Our target is an AsnC family transcriptional regulator from Gammaproteobacteria: MKQNTDNLSRTDINILEELQGDSRITVSELAERVSLSDSPCWRRWKKLEQDGYITGYHASLDRKKLGLQVVGFSQVRLSRHHPTDTEKFEDAVNELSWVITCFCIAGDADYIVQIVAYDLDQYYERVSELRKLPSVFSIQSSIGIKEVKNTHRLPI

Our starting design is an 83-residue minibinder: SLEEEIDNFRGPLRIEVAENPDGGRVVVEADREDGRIDITVRLLNADGDIVFEFRMEFEESELKSPRYRSAFALIDRMQRDIQ

This is the structural model for those sequences.
């Protein structure tokens, strides 16, 4: 049980680092960078997928070029905290395509939610929809001003 | 107008812009200093709890911009929504 993360070699970590930089890399190119031949490189790559270290591959998109000019951060407080109340809220949030992040957090708020929208009017509509979800007591929302950093890259 | 009041005022400003007979209120706070304009919009329930709060920040160079003016259109919409 404590061995799952201890099963990663330095070579496996290097493979993961290379893939975080460019997942369209060929097996031959990756193998060269991690000092393996193609066959063992491919096997390690597939095993990292099978073992769940690699959960998927996605394009990174420029939201502003796609018209999504507004990002906001909404802290949500629920009026009730029974498991059924939190499950209903969480299930509803999971169905909202314009919620791109939702964490249950410690502190005065119960959740922090990241919302994208085309403009301030749409952002307000989306926050208003969020406010109407079951058990929501209050929402404190802040509009993102400057995107200083937004990366999916993990430090490994 | 609210926009004109904020444009012509320095330092903290608090304005109640709507009140519902059922006790709901929309309150706008603005602070215009140091080249920045901070606008906070709050919806309060009948018990005085803040049930919705919306924060926006603008640079002084954004005054009268379409983005800045759309913030006031949003506030107008919130006022209508509590009616």
């Amino acid at each position: 049980m404590k061995q799952n993360t201890d099963n990663l070699s330095r070579t496996d970590i290097n493979i993961l680092e290379e893939l975080q930089g460019d997942s369209r890399i060929t097996v031959s190119e990756l193998a060269e960078r991690v000092s393996l031949s193609d066959s063992p490189c491919w096997r390690r790559w597939k095993k990292l997928e099978q073992d769940g270290y690699i959960t998927g591959y996605h394009a990174s998109l420029d939201r502003k070029k796609l018209g999504l000019q507004v990002v906001g951060f909404s802290q949500v407080r629920l009026s009730r905290h029974h498991p059924t109340d939190t499950e209903k809220f969480e299930d509803a949030v999971n169905e909202l395509s314009w919620v791109i992040t939702c964490f249950c957090i410690a502190g005065d708020a119960d959740y922090i939610v990241q919302i994208v929208a085309y403009d301030l009017d749409q952002y307000y509509e989306r926050v208003s929809e969020l406010r109407k979800l079951p058990s929501v007591f209050s929402i404190q929302s802040s509009i993102g001003i400057k995107e200083v950093k937004n990366t999916h890259r993990l430090p490994i | 107008s609210l926009e004109e009041e904020i444009d012509n005022f320095r330092g903290p400003l608090r304005i109640e812009v709507a009140e519902n007979p059922d006790g709901g209120r929309v309150v706008v706070e603005a602070d215009r200093e140091d080249g920045r304009i901070d606008i906070t919009v709050r919806l309060l329930n009948a018990d005085g709890d803040i049930v919705f709060e919306f924060r926006m920040e603008f640079e002084e160079s954004e005054l009268k911009s379409p983005r800045y003016r759309s913030a006031f259109a949003l506030i107008d919409r919130m006022q209508r929504d509590i009616q």

The site has two parts. A target strand pairs with the binder's fourth strand through backbone hydrogen bonds at Ile139, Ser141 and Ile143. Beside it, a target helix presents Asp121, Tyr124 and Glu125 to the binder's second helix. As we go, residues numbered above 100 are the target's, and the rest are the binder's. Every structure and every change in binding comes from a computational model, with nothing measured.

We begin with Val51→His + Phe54→Val + Met56→Trp. Val51 pairs with the backbone of Ile139, Phe54 rests against Tyr123 and Ile143, and Met56 also meets Ile143. For this variant, the predicted strength of binding shrinks relative to the start. The model cannot place it reliably, though losing the aromatic ring at 54 plausibly leaves a gap.

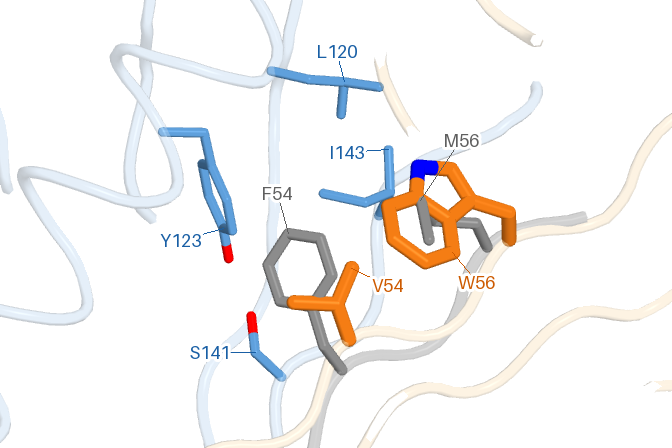
Phe54→Val and Met56→Trp are overlaid on the earlier pose near Tyr123 and Ile143, with old side chains gray, new ones orange and target residues blue. Throughout, dashed lines are the polar contacts of just the one model drawn; the discussion ignores those that don't recur across predictions.

Next comes Glu53→Gln + Ser70→Leu. Glu53 pairs with Ile139 and Ser141 and lies against Gln140, while Ser70 only grazes Leu120. By the model's reckoning, this is a weaker binder than the start. No dependable pose emerges to tell us which swap is responsible.

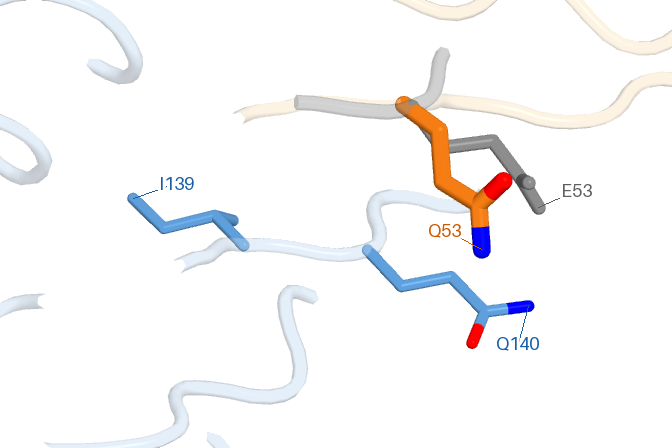
Glu53→Gln is shown beside the target's Ile139 and Gln140.

Now take Phe54→Asn + Arg67→Trp + Met78→Trp. Phe54 contacts Tyr123 and Ile143, Arg67 brushes Leu120 and Ile145, and Met78 leans on Tyr124. The prediction places this design below the start. Its pose is uncertain, but a polar asparagine may be ill suited to those hydrophobic neighbours.

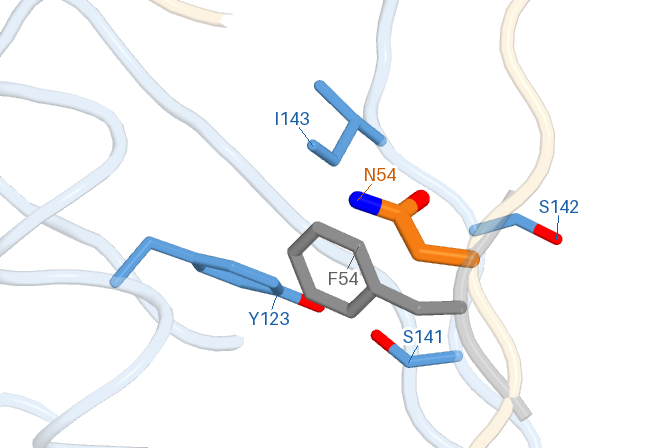
Phe54→Asn appears with the target's Tyr123, Ser141 and Ile143.

In Phe52→Leu + Ala73→Pro, the outgoing phenylalanine touches Tyr124, Val127 and Arg131, and the alanine has no lasting target contact. The predicted strength of binding grows, and this becomes the current lead, on which we build. Leu52 keeps only Arg131, Pro73 makes no steady contact, and Ser70 now settles against Leu120. Proline restricts the backbone and may adjust how the helix sits, although we cannot credit either swap alone.

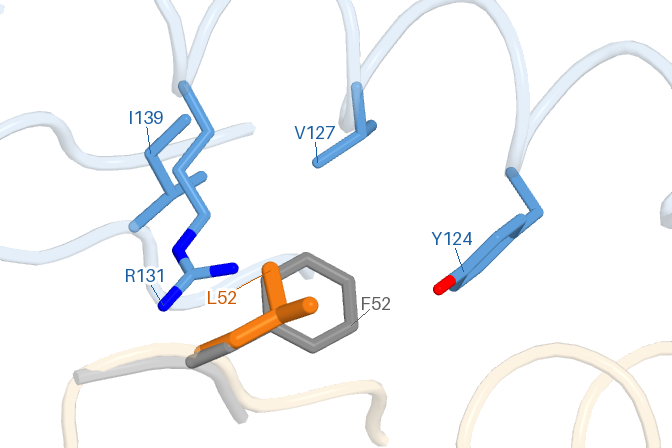
Phe52→Leu is drawn among the target's Tyr124, Val127 and Arg131.

On the binder's helix, we try Arg77→Lys + Asp81→Leu. Arg77 forms salt bridges with Asp121 and Glu125, Asp81 hydrogen-bonds to Tyr124, and both lie against that tyrosine. The model reckons this a far weaker binder than the current lead and finds no reliable pose. Lysine's shorter reach could matter, as could leucine's lack of a hydrogen-bonding side chain.

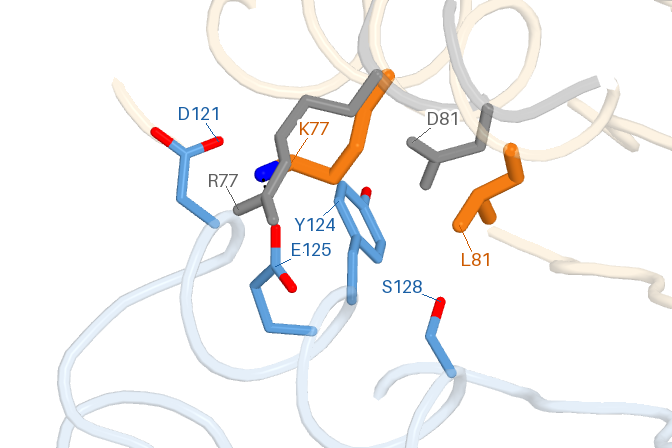
Arg77→Lys and Asp81→Leu are shown with the target's Asp121, Tyr124 and Glu125.

Back on the strand, Leu52→Val + Glu53→His changes the residues touching Arg131 and Gln140, respectively. Computed scoring puts it far below the current lead. With no trustworthy pose, we can only suggest that valine is too short, or that histidine fits poorly beside Gln140.

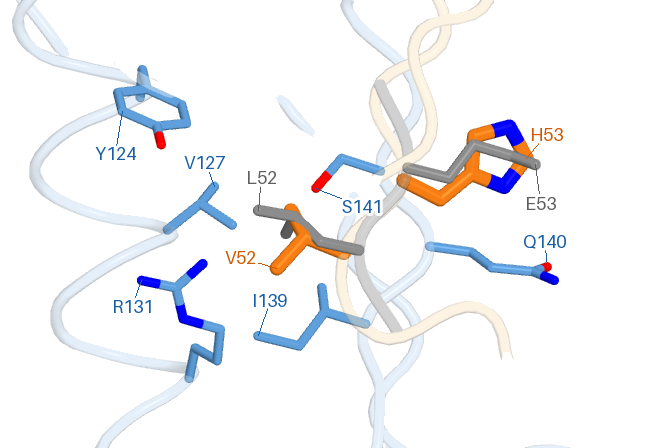
Leu52→Val and Glu53→His appear near the target's Arg131, Ile139 and Gln140.

Consider Asp38→Ala + Val51→Leu + Leu52→Met. Asp38 has no steady partner on the target, Val51 pairs with Ile139, and Leu52 touches Arg131. Predicted binding strengthens, and we carry all three swaps forward. Leu51 keeps the backbone bond and adds Arg131 and Phe137, Met52 reaches both Tyr124 and Arg131, and Ala38 stays out of contact. Elsewhere, Ile50 gains a backbone hydrogen bond to Ser138 and contact with Gln140, and Ser70 bonds to the backbone of Leu120. Arg77 lets go of Glu125, and Phe54 of Ser141. The longer side chains probably fill the space between the target's strand and helix better, but no swap is isolated here.

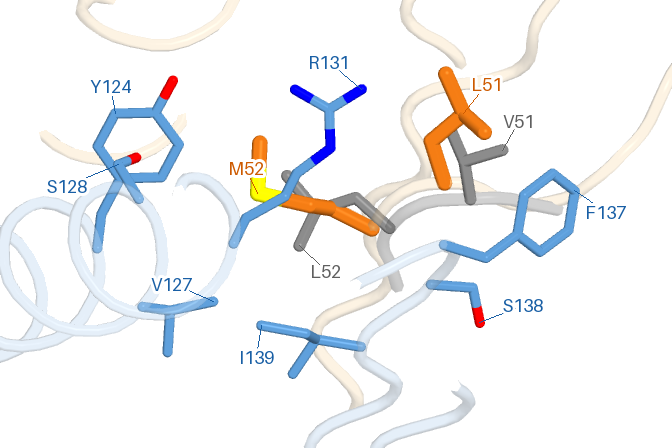
Val51→Leu and Leu52→Met are drawn with the target's Tyr124, Arg131 and Phe137.

With Ile50→Gln + Met78→Leu, we alter that isoleucine beside Ser138 and Gln140, and the methionine on Tyr124. By the model's reckoning, this binds far more weakly than the current lead. The pose is unresolved; added polarity at 50 and branching at 78 are both possible causes.

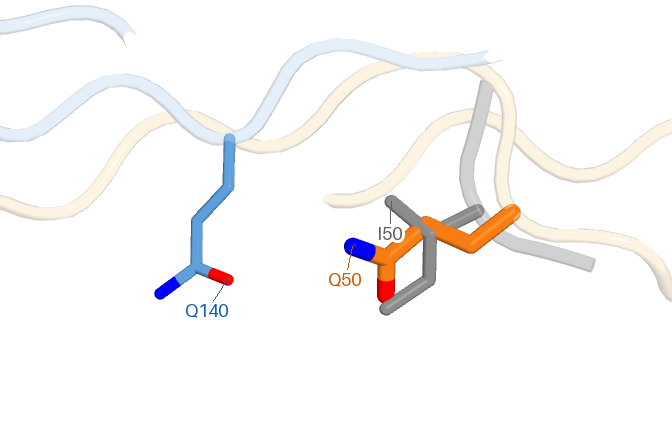
Ile50→Gln is shown next to the target's Gln140.

Now we have Asp49→Arg + Ile50→His + Asp81→Tyr. Asp49 lies against Phe137, Ile50 against Gln140, and Asp81 bonds to Tyr124. The prediction ranks it far below the current lead, without settling on a pose. The charge reversal or either new ring might disturb the fit.

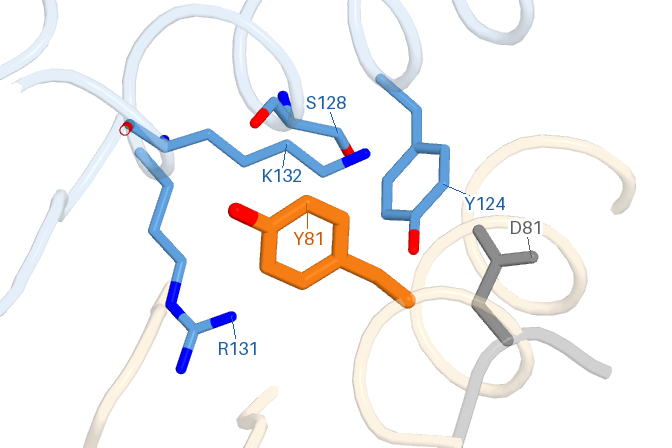
Asp81→Tyr is overlaid on the earlier pose near the target's Tyr124, Ser128 and Arg131.

In Leu51→Phe + Leu74→Asp + Met78→Gln, the old Leu51 contacts Arg131 and Phe137, Leu74 spans Leu120 and Tyr124, and Met78 shares that tyrosine. The modelled strength of binding shrinks sharply, and placement is uncertain. Burying a charge at 74 would be costly, which is one likely contributor.

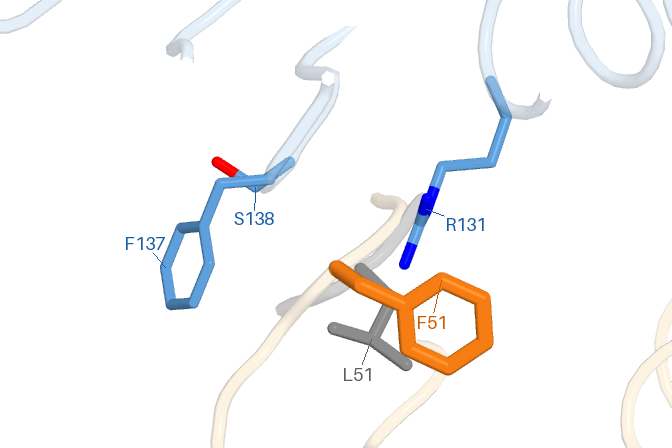
Leu51→Phe appears beside the target's Arg131, Phe137 and Ser138.

Arg10→Lys changes a loop residue with no regular target contact. The model finds it about as good a binder as the current lead, which we keep. Lysine makes no steady contact either, and presumably changes little because it preserves the charge.

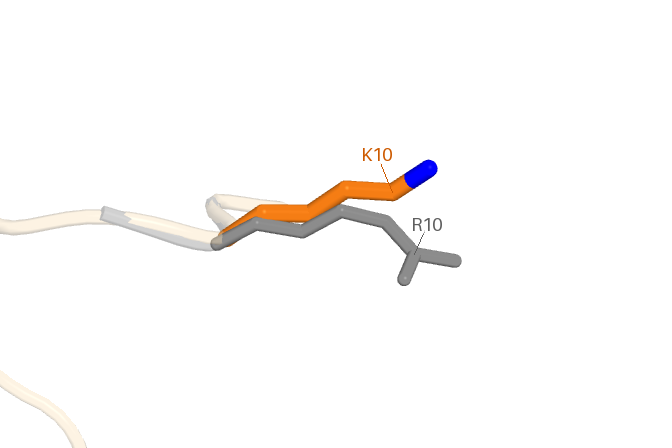
Arg10→Lys is shown with no target residue near enough to draw.

Next is Leu51→Ile + Phe54→Met + Met78→Arg. Leu51 meets Arg131 and Phe137, Phe54 now nestles among Tyr123, Tyr124 and Val127, and Met78 touches Tyr124. Computed scoring places this far below the current lead. There is no reliable pose, but removing a ring and introducing a charge could each spoil the packing around Tyr124.

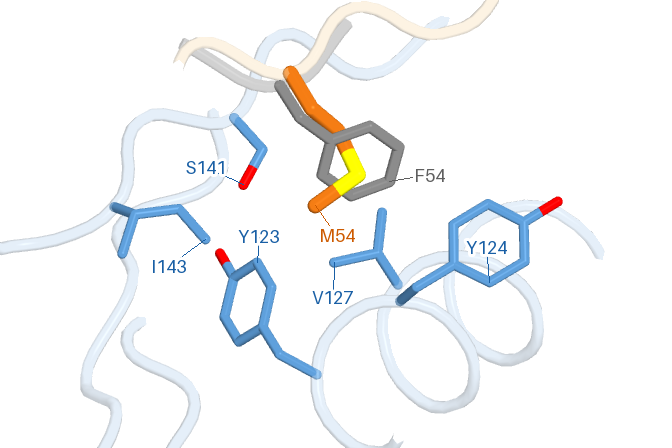
Phe54→Met is drawn among the target's Tyr123, Tyr124 and Val127.

Arg77→Tyr replaces the side chain that bridges to Asp121 and lies along Tyr124. Predicted binding falls steeply. The model cannot position this design with confidence, but a lone swap tells us the arginine matters, probably because tyrosine cannot supply its salt bridge.

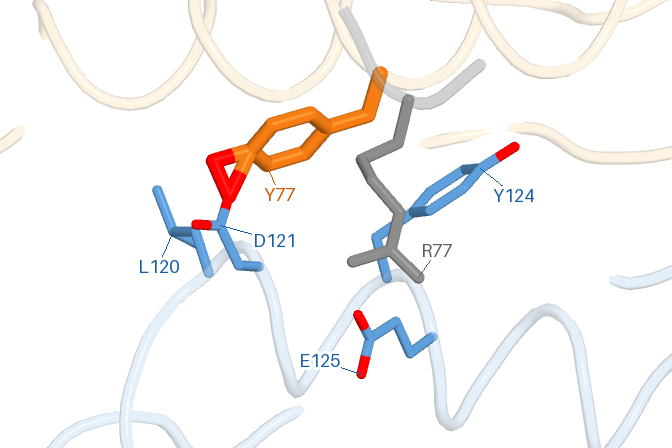
Arg77→Tyr appears with the target's Asp121, Tyr124 and Glu125.

In Glu53→Tyr + Glu57→Asp, the first glutamate pairs with the target strand and touches Gln140, and the second touches Ile145. By the model's reckoning, this is a far weaker binder than the current lead. Yet both new residues keep those contacts. Ile50 loses its bond to Ser138, while Phe54 regains Ser141 and Arg77 regains Glu125. The contacts do not explain so large a drop.

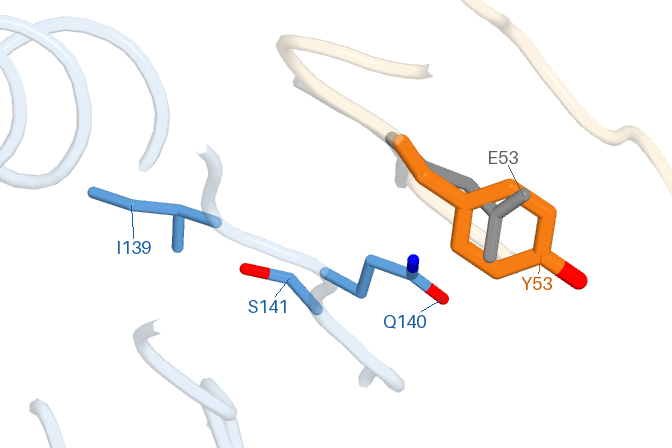
Glu53→Tyr is shown alongside the target's Ile139, Gln140 and Ser141.

Leu51→Trp enlarges the residue against Arg131 and Phe137. The prediction places it below the current lead. Tryptophan keeps Arg131 and the backbone bond to Ile139 but loses Phe137; Ile50 releases Ser138, and Arg77 recovers its bridge to Glu125. The double ring may be too bulky to sit where leucine does.

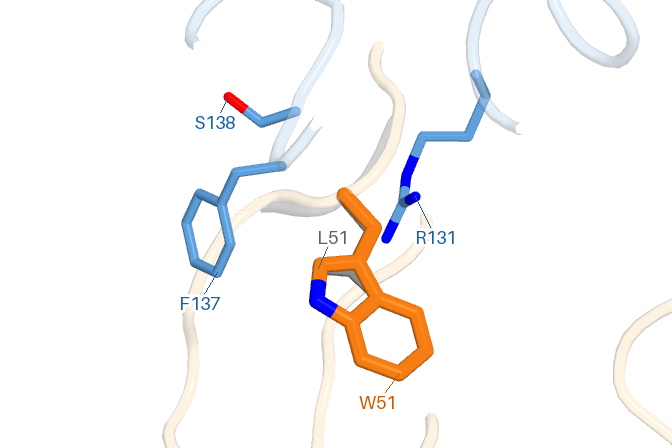
Leu51→Trp is drawn near the target's Arg131, Phe137 and Ser138.

Leu74→Met changes the helix residue resting on Leu120 and Tyr124. The predicted strength of binding grows, and we keep the swap. Met74 holds both partners, and Phe54 again meets Ser141. An unbranched, flexible side chain may let the two surfaces settle together more snugly.

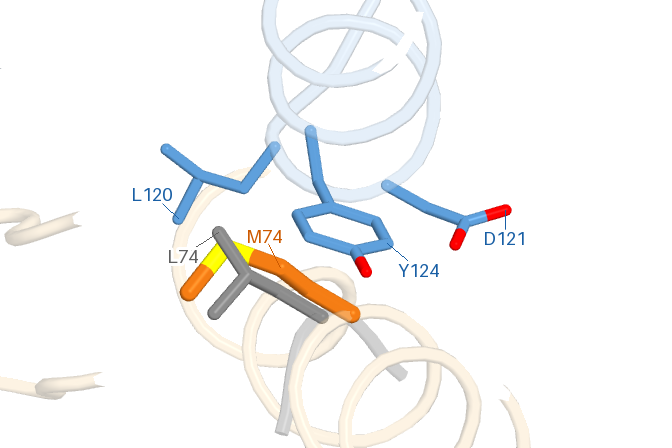
Leu74→Met appears with the target's Leu120, Asp121 and Tyr124.

That design is our best overall, predicted to bind far better than the start. It carries Asp38→Ala + Val51→Leu + Phe52→Met + Ala73→Pro + Leu74→Met, and reads: SLEEEIDNFRGPLRIEVAENPDGGRVVVEADREDGRIAITVRLLNADGDILMEFRMEFEESELKSPRYRSAFPMIDRMQRDIQ

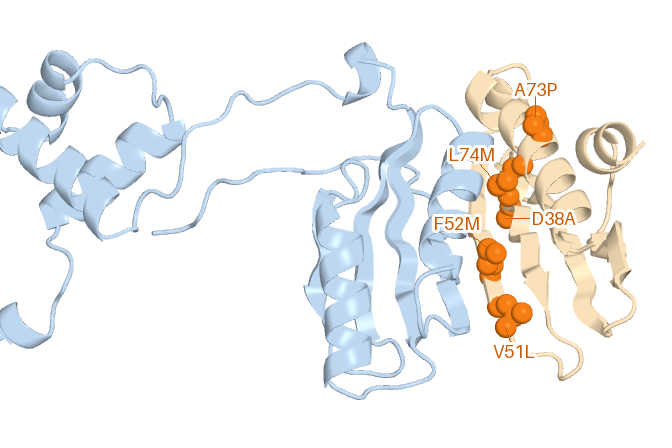
The final complex has the target in pale blue and the binder in pale orange, with side chains that differ from the start as orange spheres.

So what does this target want? The predictions favor a binder strand whose backbone at 51, 53 and 55 pairs with Ile139, Ser141 and Ile143. They favor leucine at 51 against Phe137, methionine at 52 reaching Tyr124 and Arg131, and phenylalanine at 54 against the target helix. From the binder's helix, they favor flexible hydrophobic methionines at 74 and 78 around Tyr124, an aspartate at 81 to hydrogen-bond with it, and an arginine at 77 bridging to Asp121.

The clearest evidence comes from single swaps, where the model prefers methionine to leucine at 74 and disfavors tryptophan at 51 and tyrosine at 77. More tentatively, the combined swaps suggest keeping Ile50 and Glu53, and avoiding polar or charged side chains at 54, 74 and 78.